# Mutating a nanobody against a DUF1801 protein

The starting design is a nanobody whose three binding loops, the CDRs, sit across helices and an adjoining loop of a DUF1801 domain-containing protein from Bacillales. All structures and binding effects here are computed predictions; none has been measured.

Target: MNQQVTDYIQNITNESQVEVCKRIRQLIHENIPNVEEQVKYKQAFYSILGKQVCVYFPAKDWINVTLFQAANLEAPAGFFEKSDHADRKTIKIRNGKEFDFDVLAGLFKKLGEAQ

Starting design: EVQLVESGGGVVQPGGSLRLSCAASGFSFSFYGMHWVRQAPGKGPEWVSSISSLGRIILYADSVKGRFTISRDNSKNTLYLQMNSLRPEDTALYYCARTSYFDRSYAGTLSLLRYSSQGTLVTVSS

Modelled complex:
Amino acid sequence: MNQQVTDYIQNITNESQVEVCKRIRQLIHENIPNVEEQVKYKQAFYSILGKQVCVYFPAKDWINVTLFQAANLEAPAGFFEKSDHADRKTIKIRNGKEFDFDVLAGLFKKLGEAQ
Amino acid sequence: EVQLVESGGGVVQPGGSLRLSCAASGFSFSFYGMHWVRQAPGKGPEWVSSISSLGRIILYADSVKGRFTISRDNSKNTLYLQMNSLRPEDTALYYCARTSYFDRSYAGTLSLLRYSSQGTLVTVSS
């Protein structure tokens, strides 16, 4: 676990967003073996062998999660935001709204398997 | 800090019904899939049922399909097991368990059991 990412999450002022980011981080490490984590571009940044896999950051009213190498990922309707990039998928985890972390975990598992 | 407290067990005749509850605290209940596991006297643990974090995926062991219903109320941090048409072989200590996430491939494995406690005893006896 990278202390830079620990500090990045701990400095989030909204406590519910801290808990969401801790959950995302846990799911990444459980489902994507040998992932490297750092803070880059003001985001929690995840890569394998120099290839970007996932980033997340706290926005005002949501946590923004972007998955890369994501062209073949599928999820229930409405789970991904609309995007012009075929190989990127964006997820917004809105404050105070129900969110399916089991779907997210499955997406991380698929990303880990593709490495 | 994670706590799971089971209740609702008791003694019931074959064909009877019981409803078990599992009260959760110390974690964000709606982030996790939940499971029921049972252990009959003198036997190892047996997976009974699983429910995903939002309740959209539900799985049962073949031995309980059609008789047991798992459910959850995330606003109350509570997991339930409705047991109908009970049989003597359902006699066991029942406990709930949490995993880090829900995946159909994890159903039925003992590694799903992370924070079991005392459990609640169900005895089905004529």

Numbering is sequential along each chain, with no antibody scheme. In CDR1, F31 rests against target E19, V20, R23 and F101, and Y32 leans on target R23. In CDR2, S53 hydrogen-bonds to target D102, L54 covers target loop residues E98 and D100, and R56 forms a salt bridge with the latter. In CDR3, S100 hydrogen-bonds to target R23 and E30, Y101 meets target N31 and A105, F102 lies against target D102, and D103 pairs with target K109.

Mutations are always in the binder, and each mutant is built from and compared with the incumbent, the best design so far.

## 1. Y32W and D103F

Q: What happens when Y32W enlarges a ring and D103F adds another?

A: The mutant comes out far behind in the prediction, with no reliable placement. Phenylalanine cannot keep the salt bridge to target K109, and tryptophan may crowd target R23. Either could be responsible.

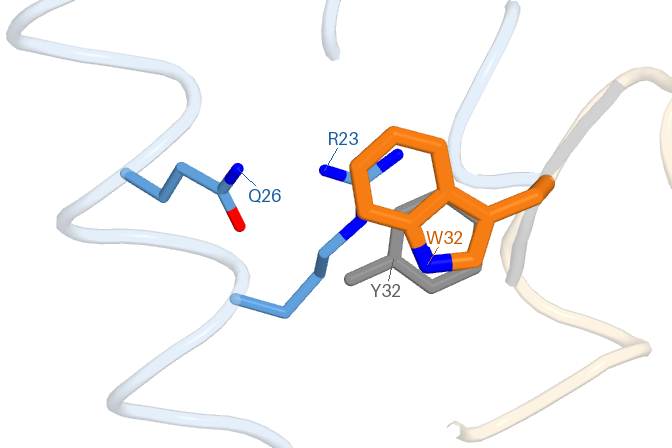
Y32W is overlaid on the earlier pose near target R23 and Q26, with the old side chain gray, the new one orange and target residues blue. Here and below, any dashes link polar atoms that lie close in one sampled model; the description keeps to bonds found in a majority of the models.

## 2. Y101S

Q: How does Y101S, shrinking a CDR3 side chain, fare?

A: It comes out ahead in the prediction and becomes the incumbent. Tyrosine lies against target N31 and A105, whereas serine only grazes target R23, L27, E30 and N31. Less bulk may let the loop settle more comfortably against the helix.

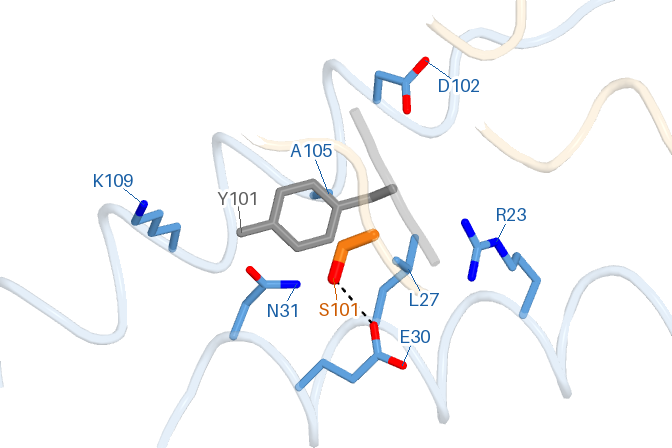
Y101S is shown among target R23, L27, E30, N31 and A105.

## 3. Y32F and D103N

Q: What follows when Y32F removes a hydroxyl and D103N a charge?

A: The prediction puts this mutant behind. F32 still leans on target R23 but lacks the hydrogen bond that the incumbent's tyrosine makes to target Q26. N103 loses the salt bridge to target K109, and binder S100 stops packing against target E30. The lost polar bonds plausibly matter, though their shares cannot be separated.

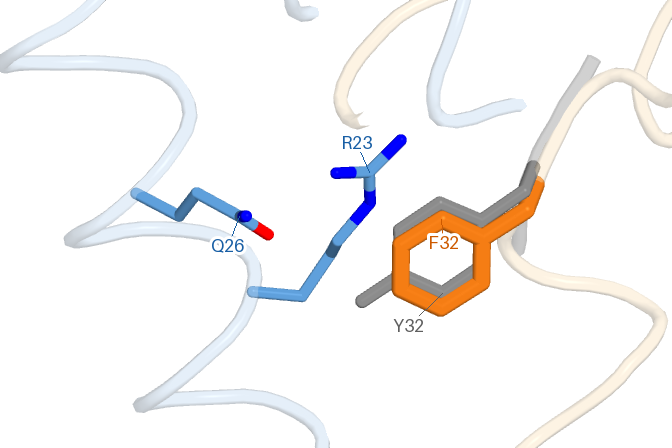
Y32F appears beside target R23 and Q26.

## 4. S100I and Y106R

Q: Where do S100I and Y106R, both in CDR3, leave the design?

A: It comes out about level in the prediction, so the incumbent stays. I100 keeps the backbone hydrogen bond to target R23 and the packing against E30, but gives up serine's bonds to target Q26 and E30. R106 puts a positive charge near target K109, which tyrosine only brushes. The mutations may be neutral or may offset each other.

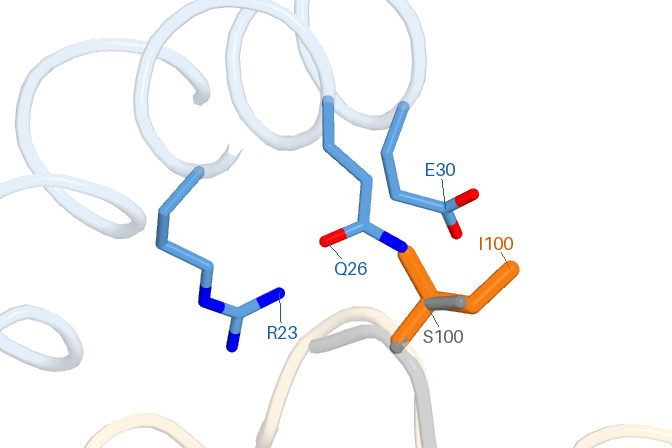
S100I is drawn with target R23, Q26 and E30.

## 5. I57T and S100R

Q: And I57T in CDR2, combined with S100R?

A: This pair falls far behind in the prediction and finds no dependable pose. Binder I57 has no lasting target contact, while S100 sits closely against target R23, Q26 and E30. Crowding by the long arginine is the likelier cause, though unproven.

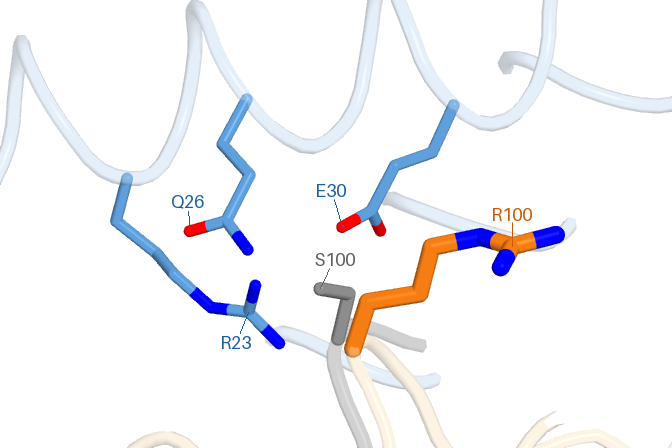
S100R is shown near target R23, Q26 and E30.

## 6. R104P and Y106R

Q: What if Y106R comes with R104P?

A: The mutant comes out ahead in the prediction, and both mutations carry forward. Neither new residue steadily touches the target, and binder S100 loses its packing against target E30, so contacts do not explain the gain. Proline might stiffen CDR3 usefully, but its effect is not isolated.

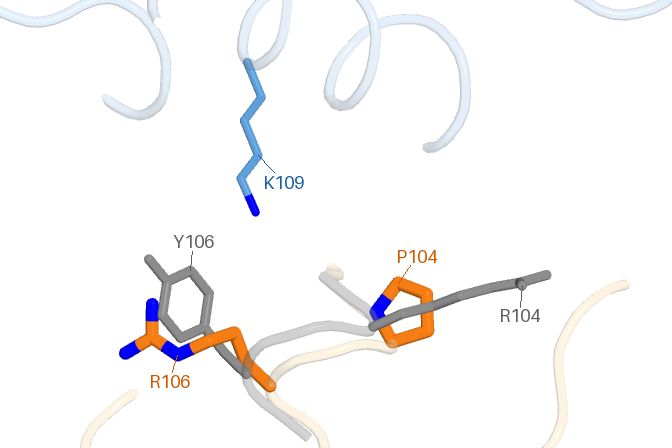
Y106R and R104P appear with target K109.

## 7. S52Y

Q: What does S52Y, adding a ring to CDR2, do alone?

A: It lands far behind in the prediction. Serine just brushes target D102, and with tyrosine the binder has no trustworthy placement. There is probably too little room for a ring here.

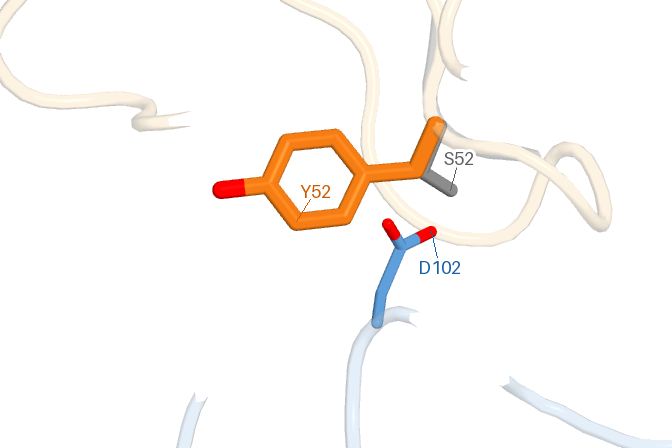
S52Y is drawn beside target D102.

## 8. Y32V and S101D

Q: How do Y32V and S101D fare together?

A: They come out far behind in the prediction, with the pose unresolved. Valine lacks the ring that meets target R23 and the hydroxyl that bonds to Q26. Aspartate replaces a serine now hydrogen-bonded to target N31 and may be repelled by target E30. Either mutation could account for the loss.

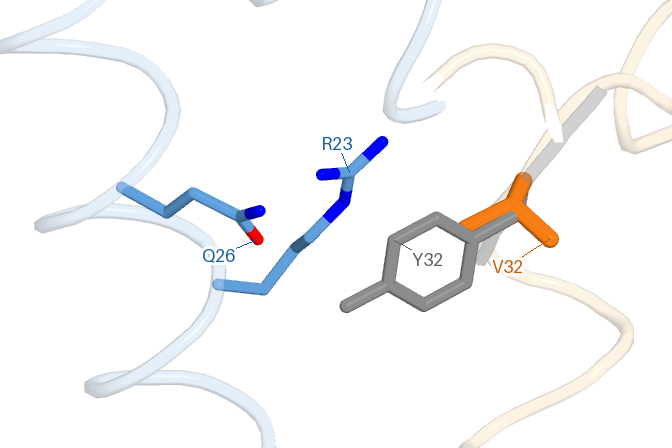
Y32V is overlaid on the earlier pose beside target R23 and Q26.

## 9. S101H

Q: What about S101H by itself?

A: The prediction leaves it far behind. Histidine trades serine's hydrogen bond to target N31 for one to E30, and presses against target L27 and A105. New contacts need not improve a design: as with tyrosine, a ring seems to suit this spot less than a small hydroxyl does.

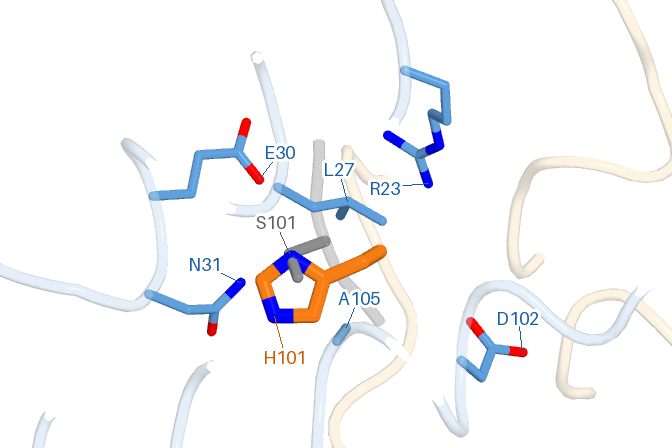
S101H appears among target L27, E30, N31 and A105.

## 10. F102K and D103S

Q: What results when F102K and D103S make CDR3 more positive?

A: This mutant comes out far behind in the prediction and cannot be placed reliably. Lysine could in principle pair with target D102, but it replaces the ring that rests there, while serine cannot form a salt bridge with target K109. Both losses may contribute.

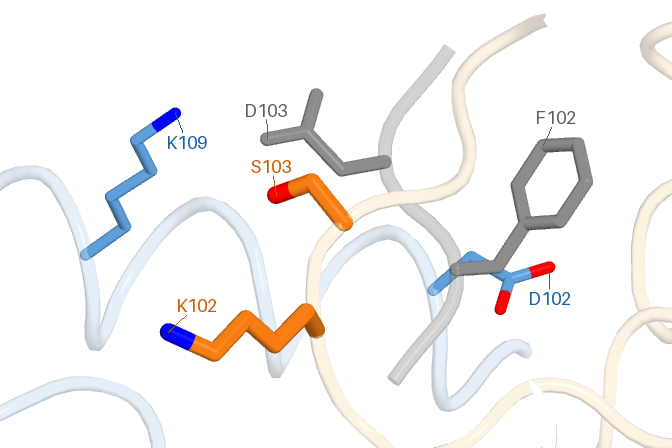
F102K and D103S are overlaid on the earlier pose with target D102 and K109.

## 11. S100I

Q: How does S100I do as a single mutation?

A: It moves ahead in the prediction and is kept. Isoleucine retains the backbone bond to target R23 and exchanges the hydrogen bond to E30 for packing against target Q26 and E30. Polar side chains have carbon stems, which likely welcome a hydrophobic neighbor. In mutant 4, the closeness of binder R106 to target K109 may have masked this benefit.

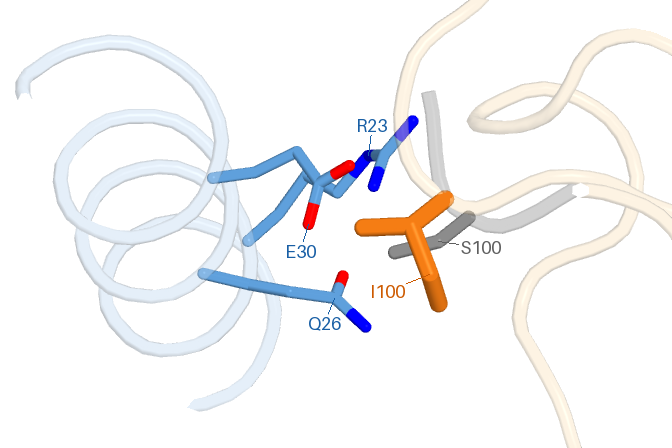
S100I is shown against target R23, Q26 and E30.

## 12. S52H and S53R

Q: What happens when S52H and S53R replace adjacent CDR2 serines?

A: The pair ends far behind in the prediction, without a convincing pose. Binder S53 holds target D102 through backbone and side-chain hydrogen bonds, with S52 alongside. Although arginine complements this acidic patch in charge, the larger residues probably obstruct such a close approach.

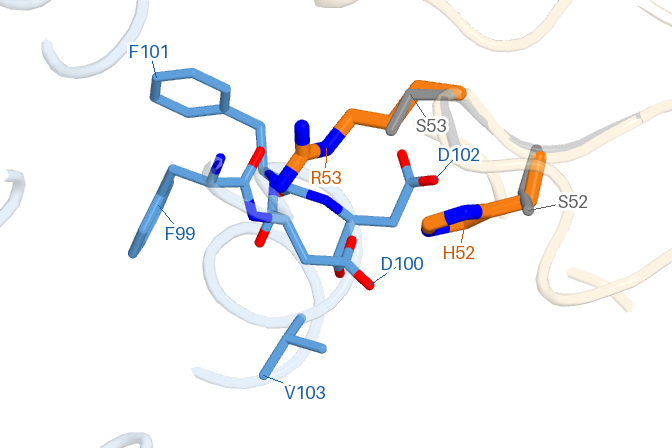
S53R and S52H are overlaid on the earlier pose near target D100, F101 and D102.

## 13. S28I and T109D

Q: Where do S28I in CDR1 and T109D in CDR3 lead?

A: The mutant comes out ahead in the prediction and takes over as incumbent. I28 rests against target E19, which serine only skims. D109 makes no stable target contact, yet binder D103 gains packing and S105 a hydrogen bond, both with target K109. The benefit could come from CDR1 packing, a CDR3 adjustment, or both.

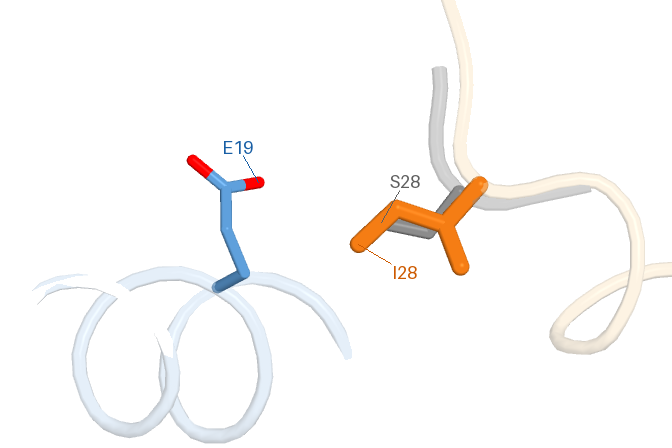
S28I is drawn beside target E19.

## 14. S53D and L54V

Q: What do S53D and L54V do to CDR2?

A: They put the design far behind in the prediction, its placement uncertain. Aspartate brings a negative charge to where serine bonds with target D102, inviting repulsion. The shorter valine may also lose leucine's reach over target E98 and D100.

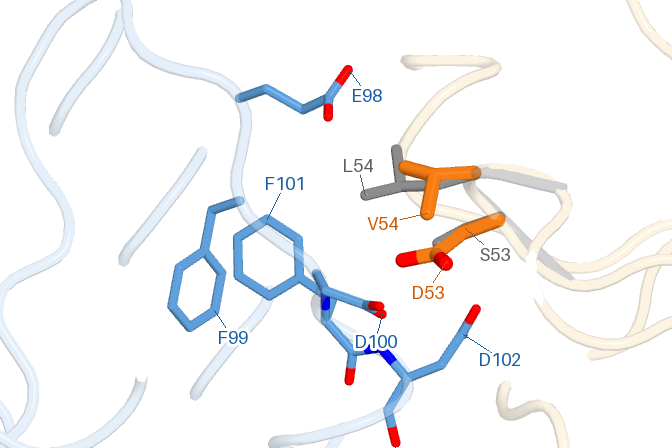
S53D and L54V are overlaid on the earlier pose near target E98, D100 and D102.

## 15. S101W and S105W

Q: How does CDR3 take two tryptophans, S101W and S105W?

A: The mutant comes out far behind in the prediction, and no credible pose emerges. The replaced serines hydrogen-bond to target N31 and K109, respectively. Large rings probably break those bonds and crowd the interface.

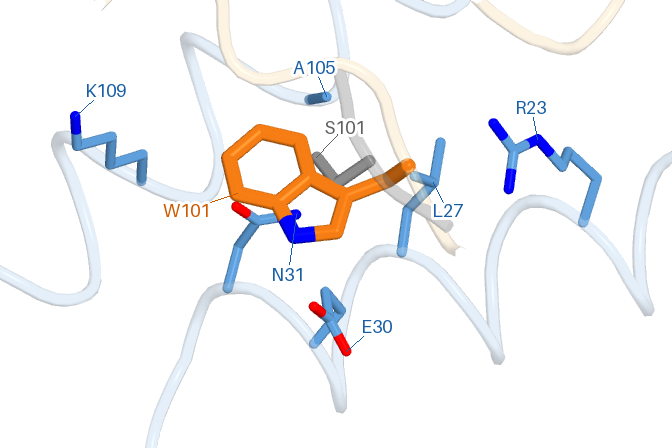
S101W is overlaid on the earlier pose among target L27, E30, N31 and A105.

## What this target wants

The best design is mutant 13, carrying S28I, S100I, Y101S, R104P, Y106R and T109D. It comes out far ahead of the start in the prediction, with a confidently modelled interface.

Final design: EVQLVESGGGVVQPGGSLRLSCAASGFIFSFYGMHWVRQAPGKGPEWVSSISSLGRIILYADSVKGRFTISRDNSKNTLYLQMNSLRPEDTALYYCARTISFDPSRAGDLSLLRYSSQGTLVTVSS

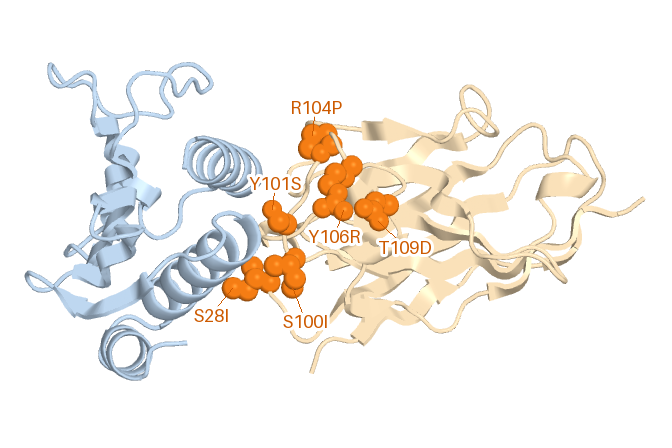
The final complex shows the target in pale blue, the binder in pale orange and the changed side chains as orange spheres.

Along the target helix from E19 to N31, the predictions favor hydrophobic packing from binder I28, F31 and I100, a tyrosine at 32 offering both ring and hydroxyl, and a small serine at 101. At the acidic target patch of E98, D100 and D102, they favor small serines at binder 52 and 53, packing from L54 and F102, and a positive R56. Target K109 is best met by an acidic binder D103 and a hydrogen-bonding S105.

The predictions argue most directly against rings at binder 52 and 101. Paired mutations also suggest avoiding arginine at 100, bulk or negative charge at 53, and the loss of binder Y32, F102 or D103.